Client: The target is a DUF2690 domain-containing protein from Bacillales: MNKSPITYETEYIYKNGVKIGYVELKGSAYCHTAWGYLKFYSAAPYDYYANVWVDSFNGTTKRAFTSCAISGGNGWIMKGQTSCYTAQLWNLNPYNALAKAGIYSSSGALIISANTGRY

The starting minibinder is: MSLAERVSRFFREIAERGDAPPDSFSYFYESREEAREVLEVYREMLERIKSDPEVRRRVREFNRRRYGPFPGLEGRPELPYAGVVRELEEMAR

Modelled complex:
């Protein structure tokens, strides 16, 4: 079903001024869906975890969300891992979506965030 | 079956068996009322994790299968679910 996915929006992630990865809002024009994808250029050597959320809106009203950690995604990014994806959400007009990335300490505190634009 | 009932069933399986089949539902909310119903199911589960050692142990078992070994999850098994609560609080507002 995800034949020829498109990247609708990209936002880069920086730590101490160094680009460490990116978050994408990806989609399928064939299936009329969108999902979040989070990628780091290198695996972290320590105990952080990272996630991406994809939010769906009708106009400005949020109507749905999911994440890498919710069913249909492939799980958080943990030590030794570099990427995760979410399940797909319906994204045919009038709906629109964005992706939100977070890097969290082992205690769950948000350390770094990055959001894409909407599509 | 309502989304709140499906989520409640999913959590019940985790609490009772330490495992649950993958759900295939997206969290789609028709209204603030639906978001509030699901939020209450999540809050109940978080309270059970806090107060019931057997539920906490079974959630750890599920988390290890779903997320792999991660020391933060052993100490804070509620972490995968607390993020959903925050999202639901925003929608239910």
């Amino acid at each position: 079903m995800n034949k020829s996915p498109i990247t609708y929006e990209t936002e880069y992630i920086y730590k101490n001024g160094v680009k460490i990865g990116y978050v994408e809002l990806k989609g399928s024009a064939y299936c009329h869906t969108a999902w979040g994808y989070l990628k780091f250029y290198s695996a972290a050597p320590y105990d952080y975890y990272a996630n991406v959320w994809v939010d769906s809106f009708n106009g400005t009203t949020k109507r749905a969300f999911t994440s890498c950690a919710i069913s249909g995604g492939n799980g958080w990014i943990m030590k030794g891992q570099t990427s995760c994806y979410t399940a797909q959400l319906w994204n045919l007009n009038p709906y629109n979506a964005l992706a939100k990335a977070g890097i969290y300490s082992s205690s769950g505190a948000l350390i770094i965030s990055a959001n894409t634009g909407r599509y | 079956m309502s989304l709140a009932e499906r989520v409640s069933r999913f959590f019940r399986e985790i609490a009772e068996r330490g495992d649950a089949p993958p759900d295939s539902f997206s969290y789609f909310y028709e209204s603030r009322e639906e978001a509030r119903e699901v939020l209450e199911v999540y809050r109940e589960m978080l309270e059970r994790i806090k107060s019931d050692p057997e539920v906490r142990r079974r959630v750890r078992e599920f988390n290890r299968r779903r997320y792999g070994p991660f020391p933060g999850l052993e100490g804070r098994p509620e972490l995968p679910y607390a993020g959903v609560v925050r999202e639901l609080e925003e929608m239910a507002r």

Where do they meet?

Consultant: All structures and binding effects here are computed predictions, not measurements. The target's strands present aromatic Trp53 and Phe65 near charged Asp55, Lys62 and Lys100, and its loops add Ile70, Trp76 and Ser107. The binder covers this surface with its fifth helix, the loop around Tyr27, and the stretch from Arg66 to Arg76.

Client: Round one makes the binder substitutions Y67E, G72N, V84K and E87F. What happens?

Consultant: Computed binding drops sharply, and no reliable pose emerges. Tyr67 lay against target Trp76, and Val84 against target Trp53, Phe65 and Ile70, so charges probably suit neither spot. Phenylalanine also cannot form Glu87's salt bridges to target Lys62 and Lys100. The start remains the working design.

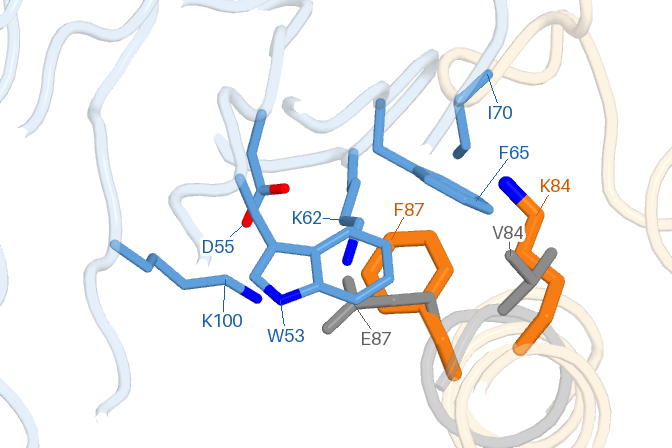
E87F and V84K, overlaid on the earlier pose near target Trp53, Lys62 and Phe65, with old side chains gray, new ones orange and target residues blue. Dashes in these pictures mark polar contacts in a single prediction; the discussion ignores those that don't recur across predictions.

Client: What does F62R do?

Consultant: The modelled interaction gets stronger, and Arg62 joins the working design. Neither side chain steadily touches the target. Binder Ser26 gains a hydrogen bond to target Phe65's backbone, while Asp23 and Tyr27 lose their backbone bonds. Arginine may suit an exposed position better, but the contacts don't explain the gain.

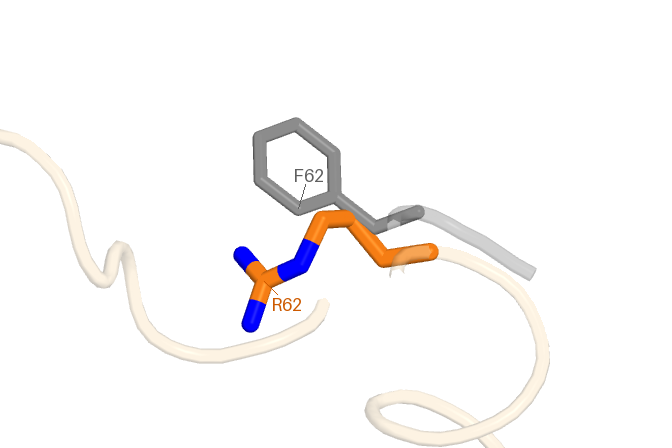
F62R, with no target residue close enough to draw.

Client: And R76F?

Consultant: It is predicted to be very damaging. Arg76 donated a hydrogen bond to the backbone of target Ser107. A phenyl ring has no donor, which may be why the binder finds no settled position.

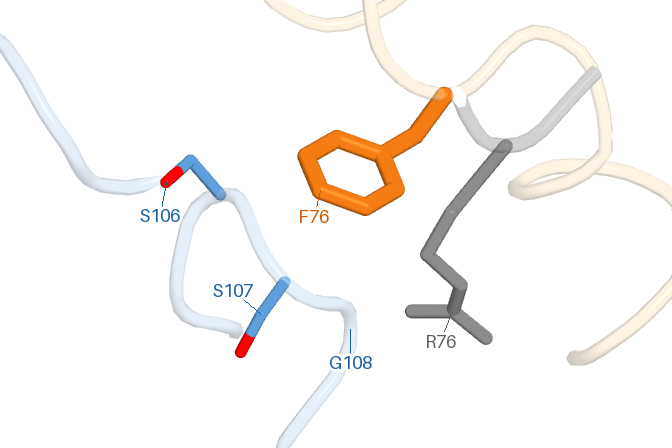
R76F beside target Ser106, Ser107 and Gly108.

Client: How about Y29P, P80V, A82E and M91I?

Consultant: Computed binding goes up greatly, and all four enter the working design. Branched, less flexible Ile91 keeps methionine's packing against target Lys62, Arg63 and Phe65. Pro29, which has no amide hydrogen, loses the backbone bond to target Arg63. Val80 only grazes target Trp76, where proline packed, and position 82 stays off the interface.

Meanwhile, binder Asp23 regains its backbone bond to target Ser71, and Tyr27 both pairs backbones with target Phe65 and rests against it. Proline might steady that loop, but no substitution can be credited alone.

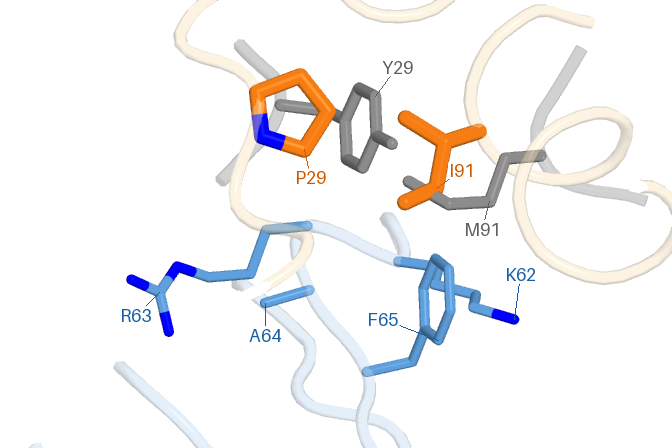
M91I and Y29P near target Lys62, Arg63 and Phe65.

Client: What comes of Y27V, R76H, G83Q and E90Q?

Consultant: The modelled interaction gets much weaker. Val27 loses the backbone pairing with target Phe65 and most of tyrosine's packing, and His76 lets go of target Ser107. Neutral Gln90 hydrogen-bonds to target Lys62 but gives up the salt bridges to Lys62 and Lys100. Gln83 gains a hydrogen bond to target Tyr49 and contact with Trp53, apparently too little to compensate.

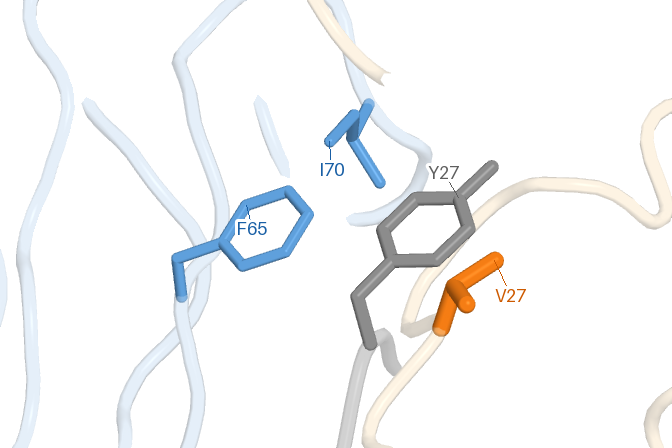
Y27V beside target Phe65 and Ile70.

Client: Round six tries F70V, V80I, R86S and E90Y.

Consultant: By the model, this variant is far less likely to bind, and its placement is uncertain. Phe70 spread across target Asp47, Tyr48, Tyr49, Met78 and Ser106, probably more than valine can cover. Tyr90 also lacks the charge that paired with the target's lysines. Positions 80 and 86 made only glancing contact.

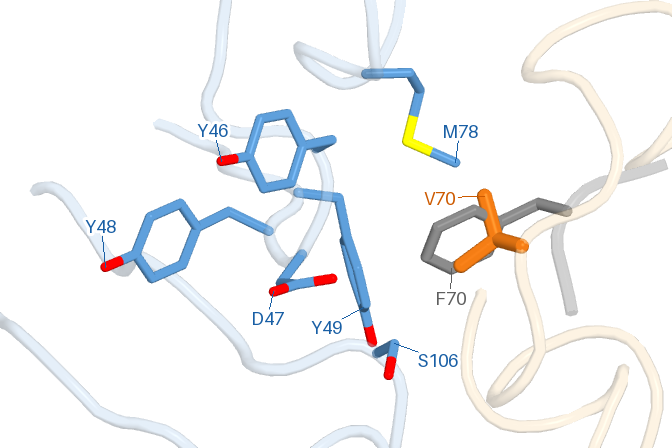
F70V among target Tyr48, Tyr49, Met78 and Ser106.

Client: What about L79W alone?

Consultant: The predicted effect is strongly negative. Leu79 rested on target Ser107 and Gly108, whereas tryptophan reaches Trp76, Tyr104 and Gly108. Elsewhere, binder Tyr27 loses its backbone bond to target Phe65, and binder Phe28 and Tyr67 leave target Arg63 and Gly75, respectively. The bulky ring may win local contacts by shifting the rest of the binder.

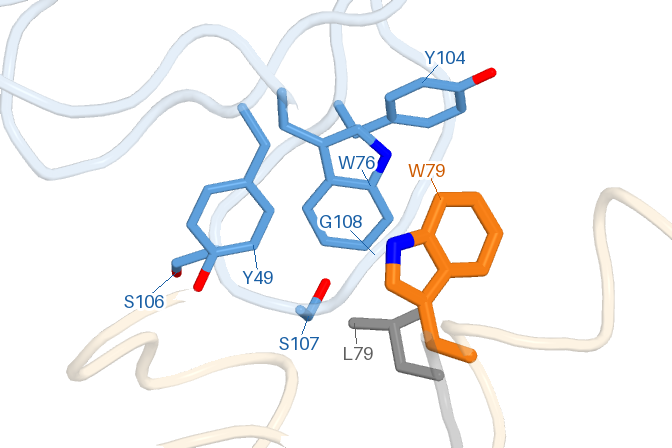
L79W near target Trp76, Tyr104, Ser107 and Gly108.

Client: And E87D?

Consultant: Computed binding falls steeply, leaving no dependable pose. Glu87 lay along target Trp53 and Phe65 while its carboxylate reached Lys62 and Lys100. Aspartate keeps the charge but is one methylene shorter, so reach seems to matter as well as charge.

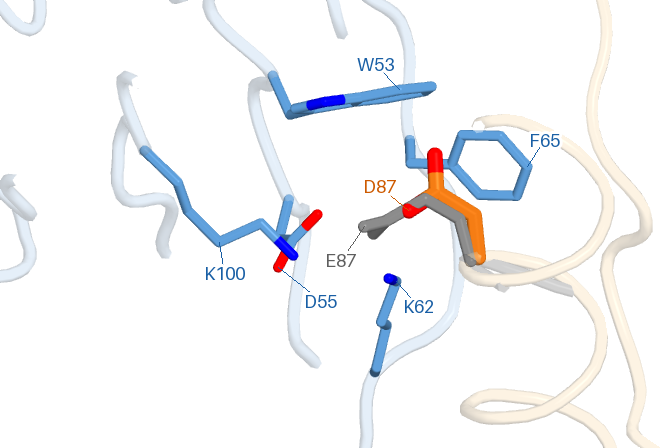
E87D, overlaid on the earlier pose near target Trp53, Lys62, Phe65 and Lys100.

Client: How do D23Y, F28I, F70V and I91V fare?

Consultant: Together they are predicted to be highly damaging, with no clear bound arrangement. Smaller side chains replace Phe28, Phe70 and Ile91, plausibly thinning the packing around target Arg63 and Tyr49. Asp23 bonded to target Ser71 through its backbone, so tyrosine's effect there is harder to read.

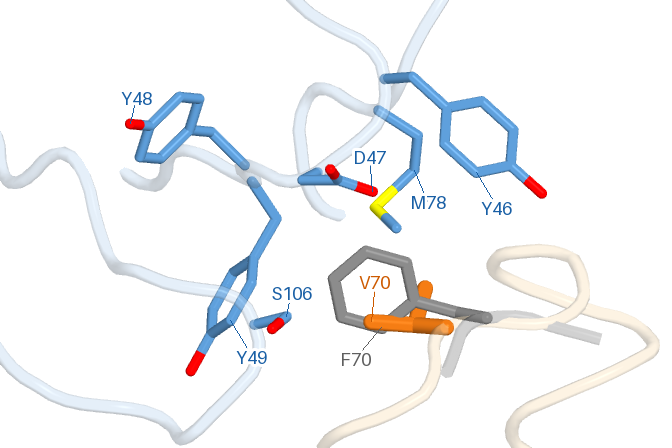
F70V beside target Asp47, Tyr49 and Met78.

Client: Round ten has F28A, K50R, Y67H and I91M.

Consultant: The modelled interaction weakens greatly. Ala28 only brushes target Arg63, where phenylalanine covered Arg63 and Ala64, and binder Asp23 and Tyr27 lose their backbone bonds. His67 keeps target Gly75 and Trp76 but trades Met78 for Ala69. Met91 retains isoleucine's partners, and position 50 has none. A loosened loop around binder Tyr27 is one plausible cause.

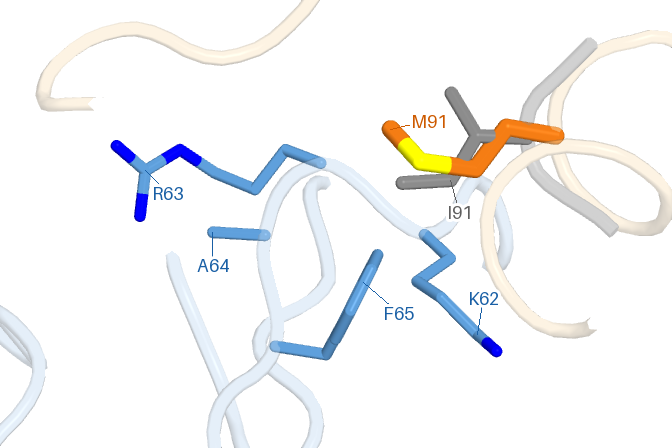
I91M against target Lys62, Arg63 and Phe65.

Client: What happens with S8A, Y27R, F28M and R76Q?

Consultant: Binding becomes much less likely in the model, which cannot place the binder reliably. Flexible chains replace the Tyr27 and Phe28 rings that lay along target Arg63 to Phe65, and Gln76 may be too short to reach target Ser107. Ser8 had no lasting contact.

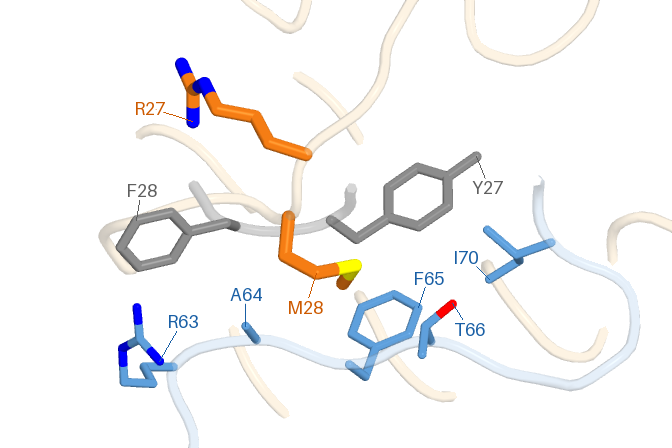
F28M and Y27R, overlaid on the earlier pose near target Arg63, Phe65 and Ile70.

Client: And F28Y, L79Y, R86V and E87D?

Consultant: Computed binding goes far down, without a trustworthy pose. E87D was already damaging alone and could suffice here, while Tyr79 may crowd the target's Ser107 loop. The effects of Tyr28 and Val86 cannot be separated out.

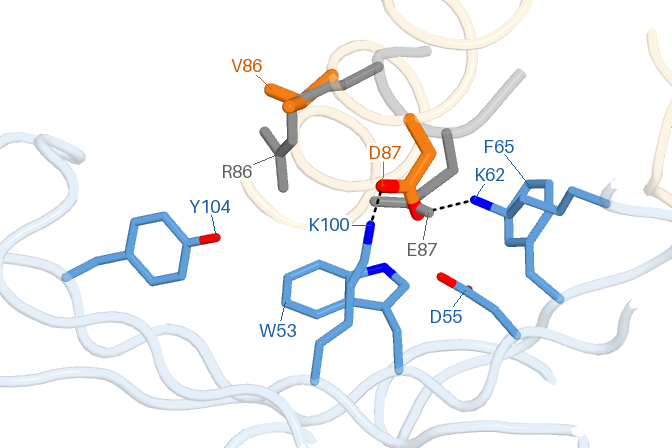
E87D and R86V near target Trp53, Lys100 and Tyr104.

Client: What does L79F do?

Consultant: It is predicted to be severely damaging, and the pose becomes uncertain. Phenylalanine is hydrophobic like leucine, so, taken with tryptophan, this suggests that the spot beside target Ser107 and Gly108 accommodates rigid rings poorly.

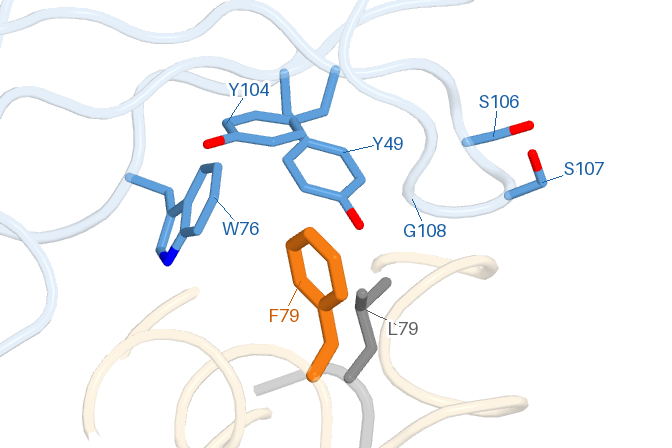
L79F beside target Trp76, Ser107 and Gly108.

Client: Round fourteen combines R66T, Y67A, F70W and G83V.

Consultant: The predicted effect is heavily negative, with no settled complex. Threonine probably cannot reach the backbone of target Ala69 as Arg66 did, and alanine removes the ring that covered target Gly75, Trp76 and Met78. Trp70 and Val83 add bulk near target Tyr49 and Trp53, respectively. Any of these could contribute.

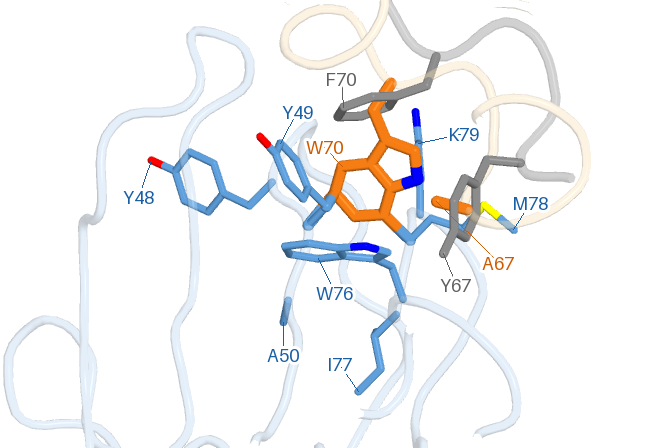
F70W and Y67A near target Tyr49, Trp76 and Met78.

Client: How about M45F, F70V, E87R and I91R?

Consultant: The modelled interaction is far weaker, and its geometry unresolved. Arginines at 87 and 91 would bring positive charge toward target Lys62, Arg63 and Lys100, likely replacing attraction with repulsion. Phe70's broad ring goes too, while Met45 was outside the interface.

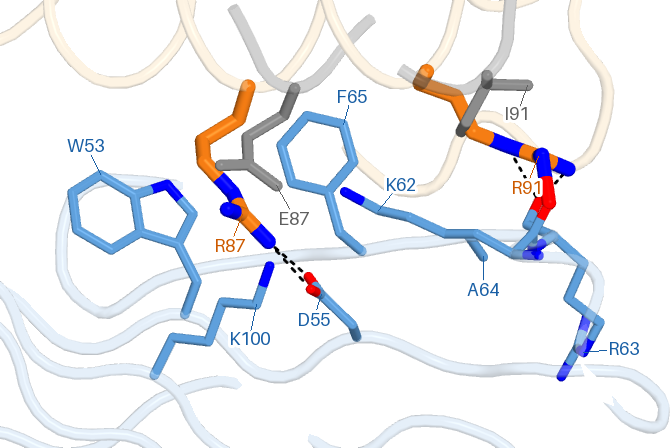
E87R and I91R near target Lys62, Arg63 and Lys100.

Client: What follows from Y27R, E44R, Y67H and I91M?

Consultant: Computed binding plunges, and no pose is convincing. The binder gives up tyrosines that rested on target Phe65 and Trp76, and the replacements may fit those aromatic surfaces less well. Glu44 had no steady partner, and methionine has packed at 91 before.

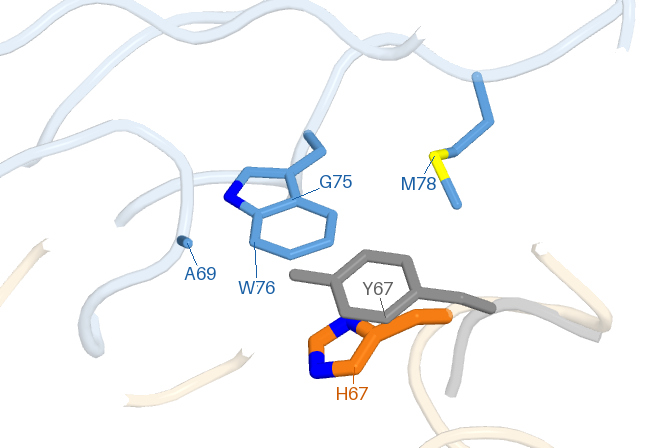
Y67H, overlaid on the earlier pose near target Gly75, Trp76 and Met78.

Client: And R66K, V80A, R86K and E87I?

Consultant: This variant is much less likely to bind, by the model, and has no dependable placement. The lysines preserve charge, and Val80 only skimmed target Trp76. Ile87 cannot form salt bridges with target Lys62 and Lys100, making it the leading suspect, though it is not isolated.

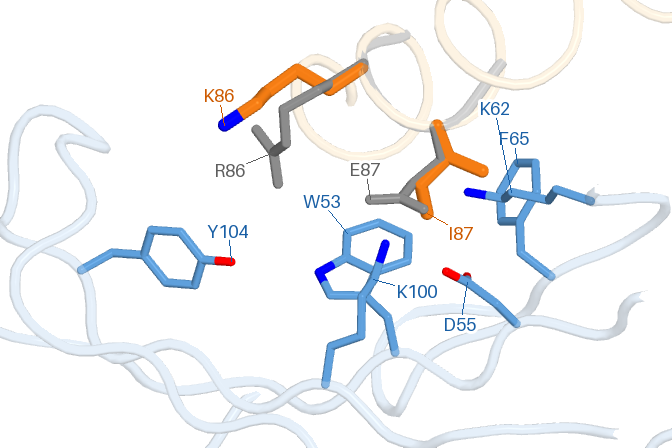
E87I and R86K, overlaid on the earlier pose near target Trp53, Lys62 and Lys100.

Client: Round eighteen makes Y27R, F28A, R62F and I91M.

Consultant: The set is predicted to be very damaging, with no clear docking position. It removes the neighboring rings that lay on the target's Arg63 to Phe65 strand and reverses the earlier advantageous change at binder position 62. Both may matter.

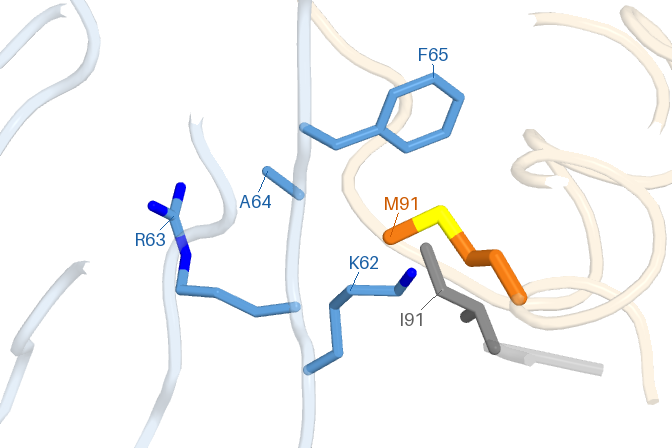
I91M near target Lys62, Arg63, Ala64 and Phe65.

Client: What about D23A, F25L, L79I and E87D?

Consultant: Computed binding goes down sharply, with no reliable pose. Shortening Glu87 may again weaken its pairing with the target's lysines. That masks any effect of Ala23, Leu25 or Ile79, so whether isoleucine suits position 79 stays open.

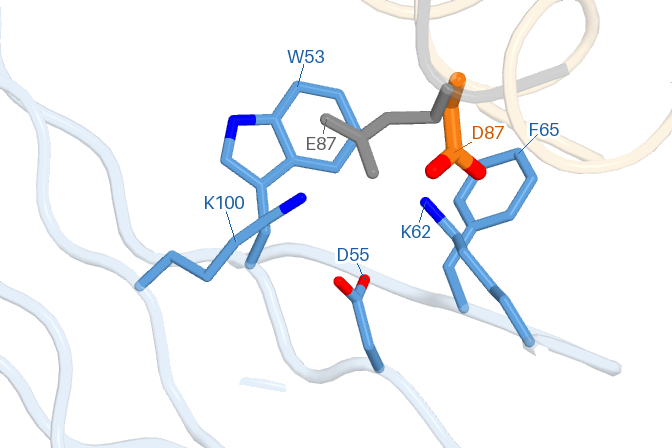
E87D, overlaid on the earlier pose near target Asp55, Lys62 and Lys100.

Client: Which design comes out best overall?

Consultant: The working design from round four, carrying Y29P, F62R, P80V, A82E and M91I. Its predicted binding is far stronger than the start's, and its interface is modelled with confidence: MSLAERVSRFFREIAERGDAPPDSFSYFPESREEAREVLEVYREMLERIKSDPEVRRRVRERNRRRYGPFPGLEGRPELVYEGVVRELEEIAR

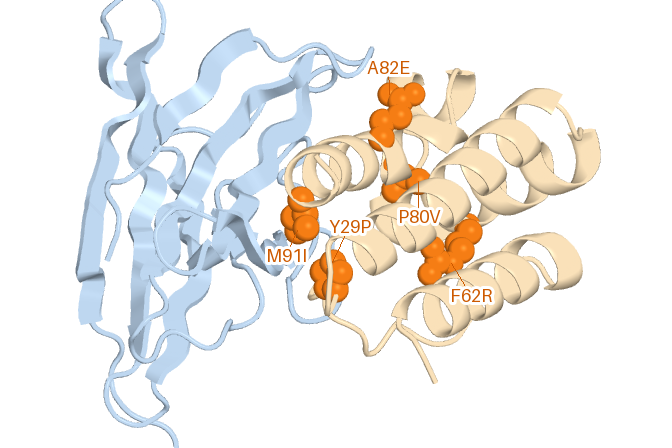
The final complex, with the target pale blue, the binder pale orange and side chains that differ from the start as orange spheres.

Client: So what does this target want from a binder?

Consultant: The predictions favor a glutamate at binder position 87, long enough to cross target Trp53 and Phe65 and reach Lys62 and Lys100. They also favor Arg76 donating a hydrogen bond to target Ser107, leucine at 79 beside it, and arginine over phenylalanine at binder position 62, off the interface. Single substitutions support each of these.

Less directly, the contacts and combined rounds favor aromatic rings at binder 27 and 28, with backbone pairing to target Phe65, plus Tyr67 on target Trp76 and Phe70 on target Tyr49 and Met78. Hydrophobic Val84, Leu88 and Ile91 gather around target Phe65, and acidic Glu90 also pairs with the target's lysines.

The predictions argue against shortening or neutralizing Glu87, putting aromatic rings at 76 or 79, shrinking the binder's interface rings, and bringing positive charge toward those lysines.